# Fitting a Nanobody to a Helical Face of a P-II Nitrogen Regulator

The target is a P-II family nitrogen regulator from Bacteroidota, and the sequence shown may be one domain of it. The binder is a nanobody, which reaches the target mostly through its three variable loops. The site poses a mixed chemical problem. Its helices present small and nonpolar side chains (alanine, threonine, isoleucine) beside polar glutamines and an asparagine, with glutamates nearby. A binder has to cover the greasy parts while giving the polar groups partners. Structures and changes in binding alike come from a model's predictions, not from experiments.

Target sequence: MKKIEAIIRRSKYRIVKEALHQQGISFFSYWDVTGVGNEQKGSVYRGVSYSTSDIQRRYLSIVVNDEYEQIAINAILTAAKTGEVGDGKIFVSDIKEAYRIRTSEQGNATI

Starting nanobody: DVQLQASGGGSVQAGGSLRLSCVASQNIDDFISMGWYRQVPGSQRERVALISGKAAAYAGSVEGRFTISRDNAKNSIYLQMNNLKPEDSAVYYCRAYDYTAYWGQGTQVTVSS

Predicted structure:
């Protein structure tokens, strides 16, 4: 089992969500985060360019069985990419065990 | 407009093998994923195998018996089905996804006892 954490542009969430759902990855959590980044270009406001180090993004937390690890990563990479600085990152970690709270079931069948 | 042409279905005895082919009308590198689905009358289509880049995933019921593969030069994916069981009898559909789902026509697989 793997945990996939993705930091993506908020504007890309709907297309990423759909890409994941279409691969059969339907259950995950998300929330909004503020990241401290090293932006080369800031936002433009009323024709004035300015730089900011605090960037709002969307964070996804997804747990999948091992055979779906790369499937999920490919879906996120393709759907979230713009080619510009600030597209985000994907982190992958091992999950020792998963439990279904309702039934106390454990293992790969719970996810 | 994407077109998918599935072939390779047929009748086989239990324990036998079949190889399904699906040819796309465009470069298959353009798709986020491709895969094989199957449907028996009165049921929903179920995912059998999925491929994205070099990564493949399988339904538990076919794992170890079925292998999905791709050949980019032929714009094709394949499903090698070994040790076939009567429960594998279904219409098999090829699917491609690139923000829109595209489906091929079905190819019938029939496995006799």
């Amino acid at each position: 089992m793997k945990k996939i954490e993705a930091i993506i542009r908020r504007s890309k969430y709907r297309i990423v969500k759909e890409a994941l759902h279409q691969q059969g990855i339907s259950f995950f959590s998300y929330w909004d985060v503020t990241g401290v980044g090293n932006e080369q270009k800031g936002s433009v406001y009323r024709g004035v360019s300015y730089s900011t180090s605090d960037i709002q993004r969307r964070y996804l937390s997804i747990v999948v069985n091992d055979e779906y690890e790369q499937i999920a990563i490919n879906a996120i990479l393709t759907a979230a990419k713009t080619g510009e600085v600030g597209d985000g990152k994907i982190f992958v970690s091992d999950i020792k065990e998963a439990y279904r709270i309702r039934t106390s079931e454990q293992g790969n069948a719970t996810i | 407009d994407v077109q998918l042409q599935a072939s390779g279905g047929g009748s086989v005895q239990a324990g036998g093998s079949l190889r399904l082919s699906c040819v796309a009308s465009q470069n298959i590198d353009d798709f986020i994923s491709m895969g094989w689905y199957r449907q028996v009358p009165g049921s929903q289509r179920e995912r059998v195998a999925l491929i994205s880049g070099k990564a493949a995933a399988y339904a538990g019921s076919v794992e170890g018996r079925f292998t999905i593969s791709r050949d980019n030069a032929k714009n094709s994916i394949y499903l090698q089905m070994n040790n076939l069981k009567p429960e594998d009898s279904a219409v098999y559909y090829c699917r491609a996804y690139d923000y829109t789902a595209y489906w091929g026509q079905g190819t019938q697989v029939t496995v006799s006892s």

Numbering is sequential along each chain, not an antibody scheme. Each candidate below is built from the best design so far and compared with it.

## The first loop and its neighbors

The first candidate has leucine in place of Ser33 and histidine in place of Arg95. In the binder, Ser33 hydrogen-bonds to target Gln23, while the Arg95 side chain hydrogen-bonds to Gln22, both to its backbone and to its side chain. Predicted binding is weaker, so the starting design stands. Neither new side chain is placed reliably. A likely factor is that leucine's side chain cannot form the hydrogen bond that serine makes.

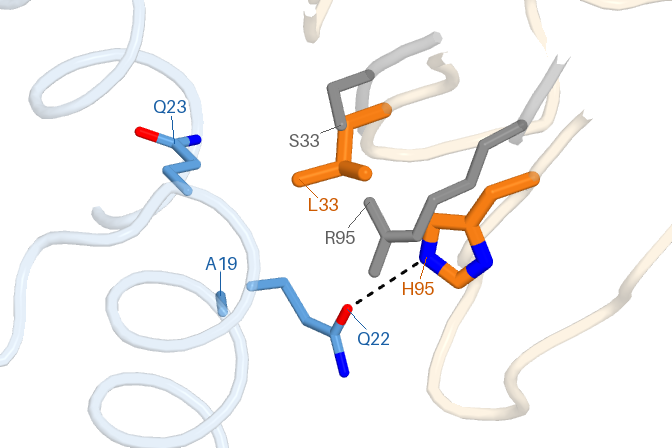
Leucine at 33 and histidine at 95 (orange) over the old side chains (gray), near target residues Ala19, Gln22 and Gln23 (blue). The close-ups each come from a single predicted structure, whose polar contacts are dashed; the text counts only contacts that most of the models share.

The next candidate combines leucine in place of Ile32, arginine in place of Ser52 and glutamate in place of Tyr99. Ile32 rests against target Ala75 and Thr78. Ser52 contacts Ile71 and hydrogen-bonds to Asn74 through both backbone and side chain. Tyr99 covers Ile15 and Ala79 and hydrogen-bonds to the backbone of Thr78. The trio is computed to be unfavorable and is set aside. The new contacts are uncertain, but a charged glutamate is probably a poor substitute for an aromatic ring beside Ile15.

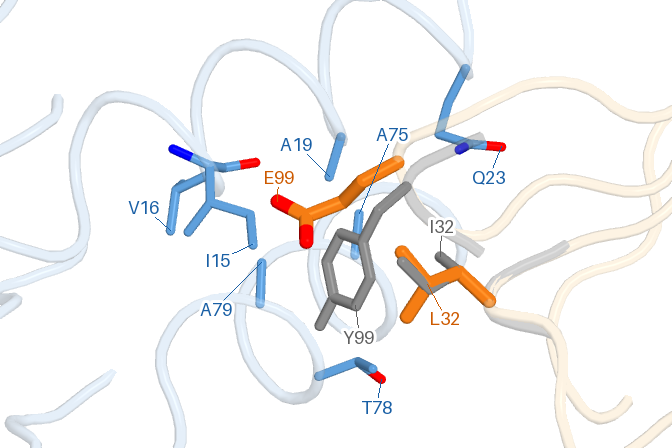
Glutamate at 99 and leucine at 32, laid onto the earlier design's pose, near target residues Ile15, Ala75 and Thr78.

Leucine in place of Ile32 returns, now with proline in place of Ala101, a third-loop residue with no steady target contact. This candidate is predicted to bind more tightly and becomes the best design so far. Leu32 now sits against Gln23, Asn74 and Ala75, while Pro101 still has no steady contact. The shifted leucine contacts may contribute, but the pair does not show which replacement matters.

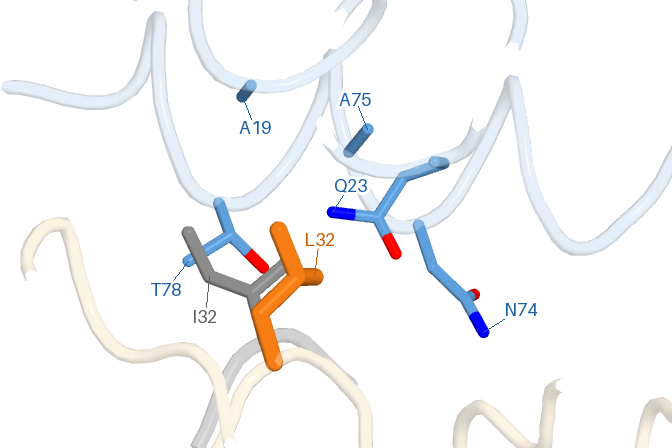
Leucine in place of Ile32, near target residues Gln23, Asn74, Ala75 and Thr78.

From that design, another candidate puts isoleucine in place of Leu32 and leucine in place of Ser33, which still hydrogen-bonds to Gln23. Predicted binding is much weaker, and the design with Leu32 and Ser33 is kept. The model gives no dependable position for either new side chain. Loss of the serine's polar group is a plausible part of the cost.

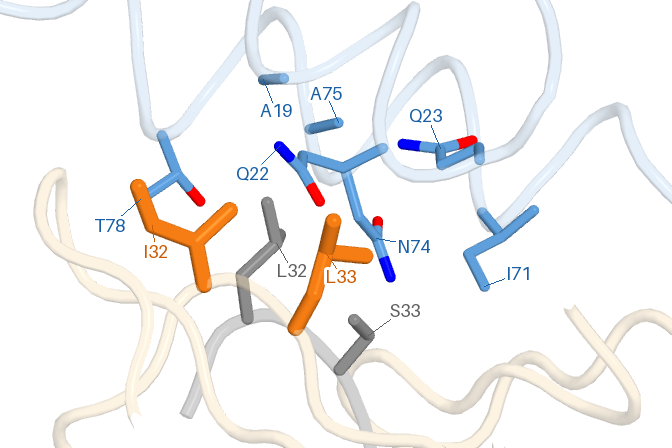
Isoleucine at 32 and leucine at 33, near target residues Gln23, Asn74, Ala75 and Thr78.

Next come lysine in place of Ser33 and arginine in place of Leu50. Leu50, in the second loop, lies against Gln23 and Ile71. These two positive charges are predicted to be very harmful together, and neither is carried forward. Where they settle is unclear. A charged arginine is probably ill suited to the place of a nonpolar side chain beside Ile71.

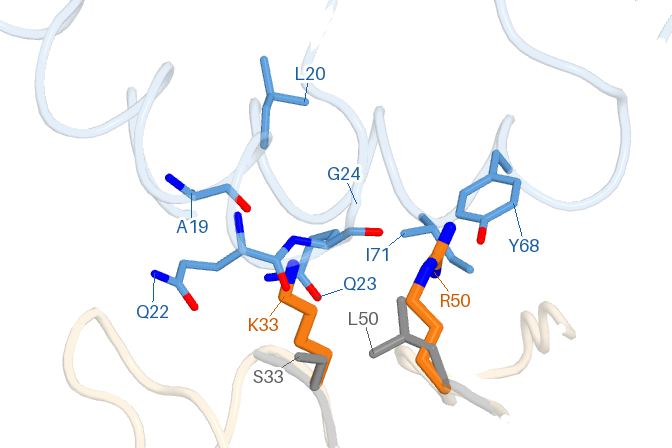
Arginine at 50 and lysine at 33, laid onto the earlier design's pose, near target residues Gln22, Gln23 and Ile71.

## The second and third loops

The following candidate carries methionine in place of Leu50, alanine in place of Gly53 and isoleucine in place of Tyr97. Gly53 makes only slight contact with Asn74, whereas Tyr97 covers Ala19 and Gln22. The set is computed to be strongly unfavorable, so the best design so far is unchanged. No new contact can be read with confidence. Isoleucine lacks tyrosine's aromatic ring, which may matter, though the three effects cannot be separated.

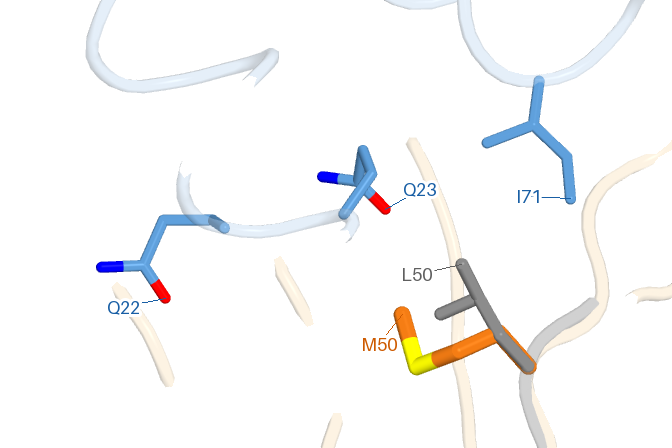
Methionine in place of Leu50, laid onto the earlier design's pose, near target residues Gln22, Gln23 and Ile71.

Another candidate has isoleucine in place of Ala56 and valine in place of Asp98. Ala56 lightly touches Glu67 and Ile71; Asp98 has no steady target contact. Predicted binding is much stronger, and both replacements are carried forward. Yet Ile56 touches the same two residues just as lightly, Val98 gains no steady contact, and Tyr99 loses its hydrogen bond to Thr78 and its contact with Ala79. The contacts do not explain the gain.

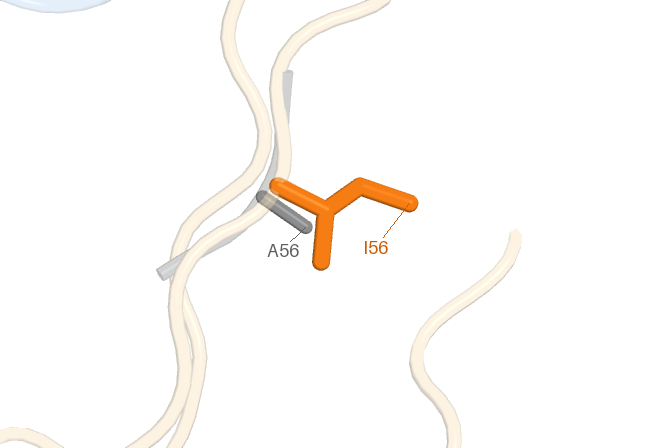
Isoleucine in place of Ala56, with no target residue close enough to be drawn.

## Where the loops meet Gln23 and Ile15

Phenylalanine now stands in place of both Ser33 and Tyr99. Ser33 still hydrogen-bonds to Gln23; Tyr99, in the current design, lies against Ile15 alone. The pair is predicted to bind much more weakly and is dropped. Phe99 actually touches Ile15, Thr78 and Ala79, and Phe33 covers Gln22 and Gln23, but the serine's hydrogen bond is gone and Leu32 loses its contact with Gln23. Extra contact evidently does not guarantee a better prediction, and the bulk at 33 may be part of the problem.

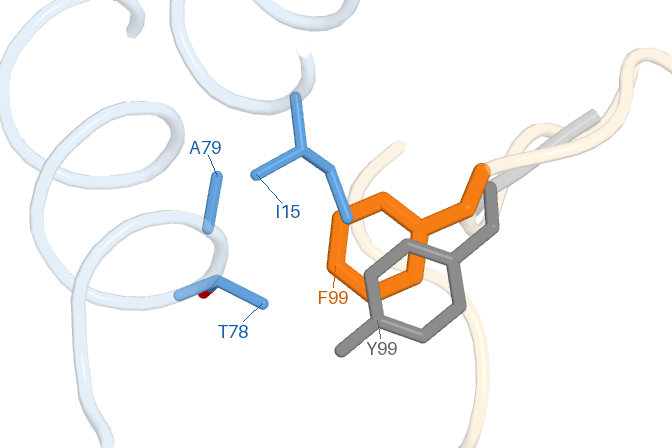
Phenylalanine in place of Tyr99, near target residues Ile15, Thr78 and Ala79.

Valine in place of Leu32 comes with asparagine in place of Ser33. The leucine contacts Gln23, Asn74 and Ala75, and the serine bonds to Gln23. This pair is predicted to be very harmful, leaving the best design so far in place. Both new side chains are poorly resolved. Valine is smaller than leucine and may fill less of the space, while asparagine is polar but larger than serine.

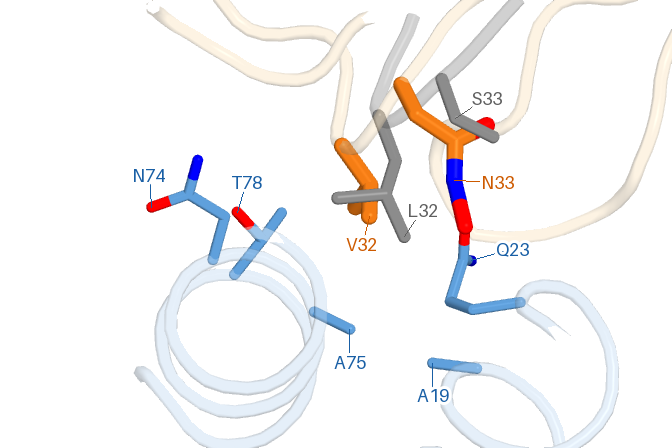
Valine at 32 and asparagine at 33, near target residues Gln23, Asn74, Ala75 and Thr78.

A triple candidate places leucine at Ser33, asparagine at Leu50 and phenylalanine at Tyr97. The originals bond to Gln23, cover Gln23 and Ile71, and cover Ala19 and Gln22, respectively. Predicted binding is much weaker, so none is retained. The new contacts remain unsettled. Polarity is exchanged in both directions, removed at 33 and added at 50, which probably suits neither place.

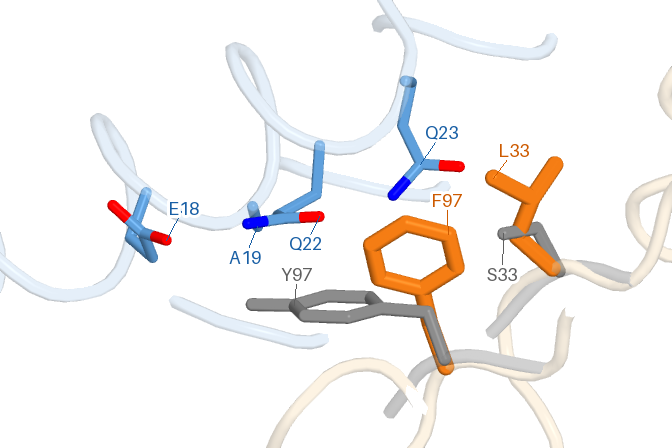
Phenylalanine at 97 and leucine at 33, laid onto the earlier design's pose, near target residues Ala19, Gln22 and Gln23.

Now serine replaces Leu32, which touches Gln23, Asn74 and Ala75, and isoleucine replaces Tyr99, which touches Ile15. The change is computed to be highly unfavorable, and the earlier residues stay. The model cannot settle either side chain. Serine is small and polar, so it likely gives up much of leucine's nonpolar contact.

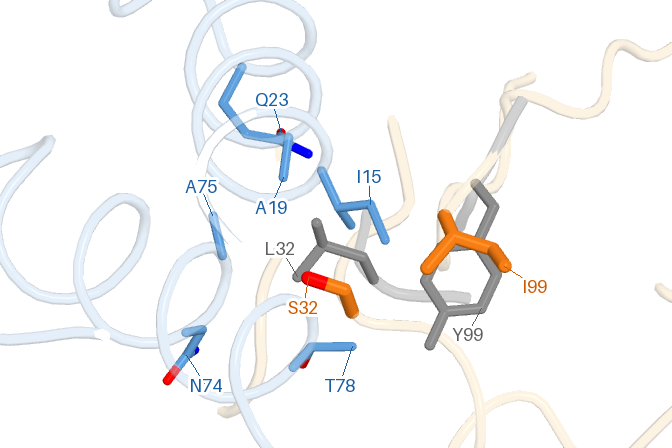
Serine at 32 and isoleucine at 99, near target residues Ile15, Gln23, Ala75 and Thr78.

Asparagine in place of Ser33 appears again, here with leucine in place of Gly53, the residue that grazes Asn74. The candidate is predicted to bind much more weakly and goes no further. Neither replacement has a trustworthy placement. Both side chains are larger than those they replace, and limited room is one possible reason.

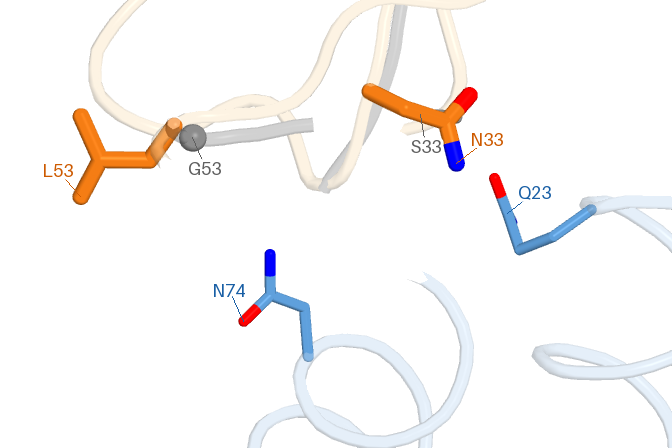
Asparagine at 33 and leucine at 53, laid onto the earlier design's pose, near target residues Gln23 and Asn74.

The same asparagine at Ser33 is then joined by isoleucine in place of Leu50 and phenylalanine in place of Tyr97. The old residues hold Gln23, the Gln23 and Ile71 pair, and the Ala19 and Gln22 pair. Together the three are predicted to be very harmful, and the best design so far survives. With the new contacts undefined, the result cannot be assigned to one position. It does show that keeping position 50 nonpolar and position 97 aromatic is not enough in this combination.

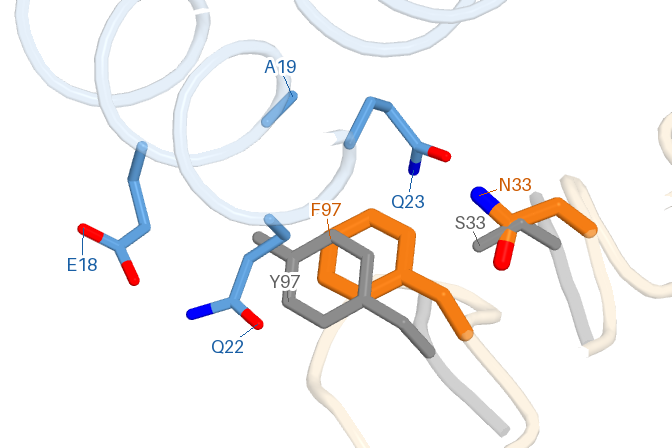
Phenylalanine at 97 and asparagine at 33, near target residues Ala19, Gln22 and Gln23.

## The third loop around Gln22

This candidate has glycine in place of Arg95, arginine in place of Tyr97 and methionine in place of Pro101. Arg95 hydrogen-bonds to Gln22, Tyr97 covers Ala19 and Gln22, and Pro101 brushes Gln22. Predicted binding is much weaker, and all three are rejected. No replacement settles into a clear position. Glycine has no side chain with which to replace the arginine's hydrogen bonds, a likely part of the loss.

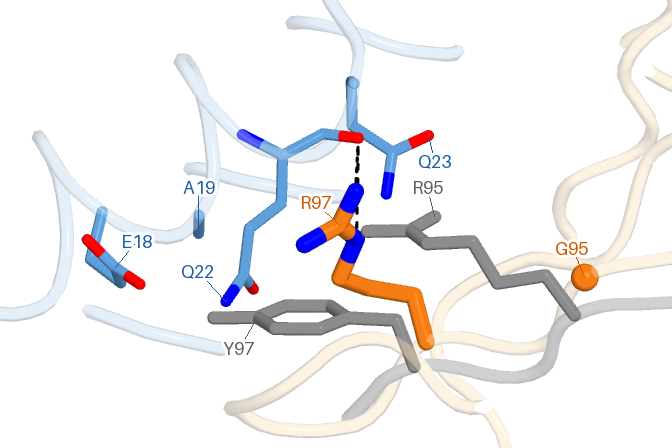
Arginine at 97 and glycine at 95, near target residues Glu18, Ala19, Gln22 and Gln23.

Glutamine in place of Leu32 is paired with arginine in place of Tyr99. Their predecessors touch Gln23, Asn74 and Ala75, and Ile15, respectively. The pair is computed to be strongly unfavorable, so Leu32 and Tyr99 remain. The new side chains have no reliable contacts. Placing polar or charged groups by Ala75 and Ile15 probably sacrifices nonpolar contact.

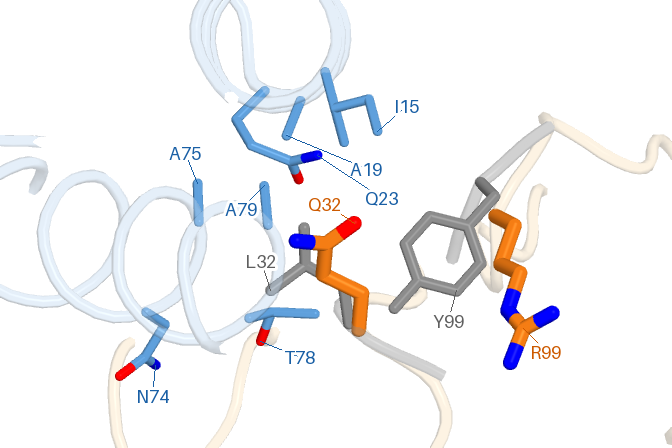
Glutamine at 32 and arginine at 99, laid onto the earlier design's pose, near target residues Ile15, Asn74, Ala75 and Thr78.

Three replacements come together next: threonine for Ile56, leucine for Val98 and arginine for Pro101. Ile56 grazes Glu67 and Ile71, Val98 has no steady contact, and Pro101 brushes Gln22. The set is predicted to be helpful and becomes the best design so far. Thr56 touches what Ile56 did, Leu98 lightly meets Thr78, and Arg101 lies against Gln22. Tyr99 also regains its hydrogen bond to the Thr78 backbone and contacts that residue. Arginine's longer side chain may help it reach Gln22, but no single replacement can be credited.

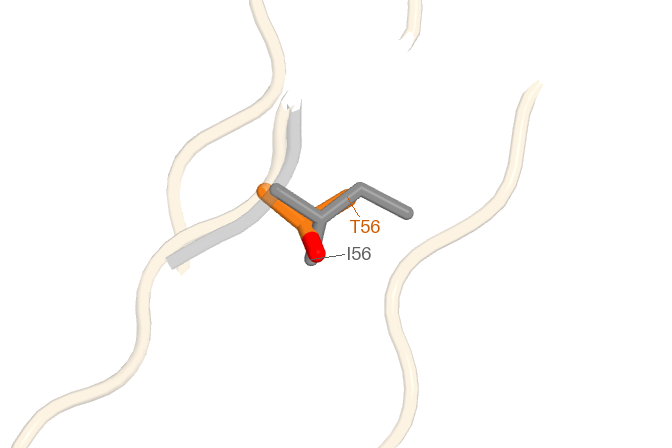
Threonine in place of Ile56, with no target residue close enough to be drawn.

## The first and second loops along the helix

Methionine in place of Leu32, asparagine in place of Ser52 and arginine in place of Thr56 form another candidate. Leu32 now touches Gln23, Asn74, Ala75 and Thr78; Ser52 hydrogen-bonds to Asn74 through backbone and side chain; Thr56 grazes Glu67 and Ile71. Predicted binding is much weaker, and the current residues are kept. Met32 still meets Ala19, Ala75 and Thr78, Asn52 bonds to Gln23 and Asn74 and covers Ile71, and Arg56 grazes the same pair as before. These contacts look serviceable and do not explain the drop.

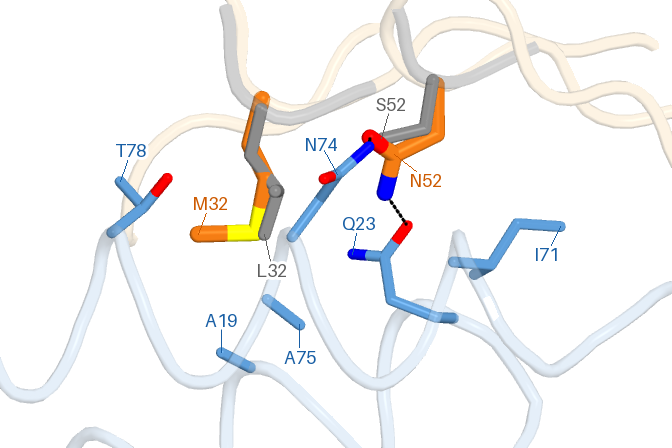
Methionine at 32 and asparagine at 52, near target residues Gln23, Ile71, Asn74 and Ala75.

Phenylalanine in place of Leu32 is combined with asparagine in place of Tyr97, which covers Ala19 and Gln22. The candidate is predicted to bind much more weakly and is not adopted. Neither new side chain is confidently positioned. Asparagine lacks an aromatic ring, and phenylalanine is bulkier than leucine; either difference could contribute.

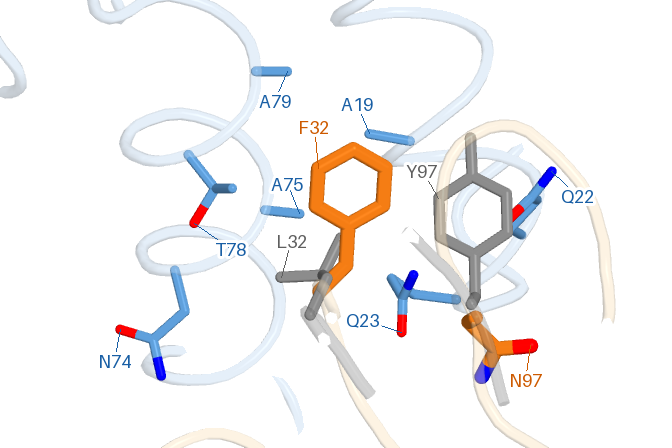
Phenylalanine at 32 and asparagine at 97, near target residues Ala19, Gln22, Gln23 and Ala75.

## The best design overall

The best design overall has Leu32, Thr56, Leu98 and Arg101 where the starting nanobody has isoleucine, alanine, aspartate and alanine. Its predicted binding is much stronger than the start's, and its interface is modelled with confidence.

Final nanobody: DVQLQASGGGSVQAGGSLRLSCVASQNIDDFLSMGWYRQVPGSQRERVALISGKATAYAGSVEGRFTISRDNAKNSIYLQMNNLKPEDSAVYYCRAYLYTRYWGQGTQVTVSS

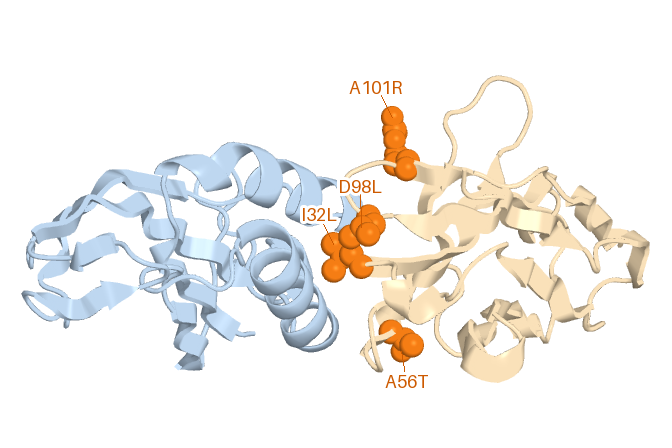
The whole final complex, with the target in pale blue, the binder in pale orange and the side chains that differ from the start as orange spheres.

## What this target wants from a binder

Every candidate changes several positions at once, so these lessons are what the predictions favor, not proven effects of single residues.

At position 32, they favor leucine against the Gln23, Asn74, Ala75 and Thr78 surface. Smaller, polar and aromatic replacements all appear in weaker candidates, as do isoleucine and methionine, so being nonpolar is not sufficient. At 33, small, polar serine keeps its bond to Gln23; leucine, lysine, phenylalanine and asparagine all accompany losses. Leucine at 50 suits Gln23 and Ile71, with both polar and other nonpolar replacements faring worse in combination.

Ser52 is worth keeping for Asn74, and Arg95 for Gln22. Tyrosines at 97 and 99 serve Ala19 with Gln22, and Ile15 with Thr78. Even phenylalanine appears only in weaker candidates at these two positions, though never alone. Gly53 is best left small.

Positions 56, 98 and 101 tolerate change: threonine, leucine and arginine are favored there as a set, with arginine gaining contact with Gln22. Avoid placing charge in the nonpolar contacts at 50 and 99, and avoid judging a replacement by its contact count alone. One question is open: binder Glu63 sits near target Glu67, a pairing of like charges that no candidate alters.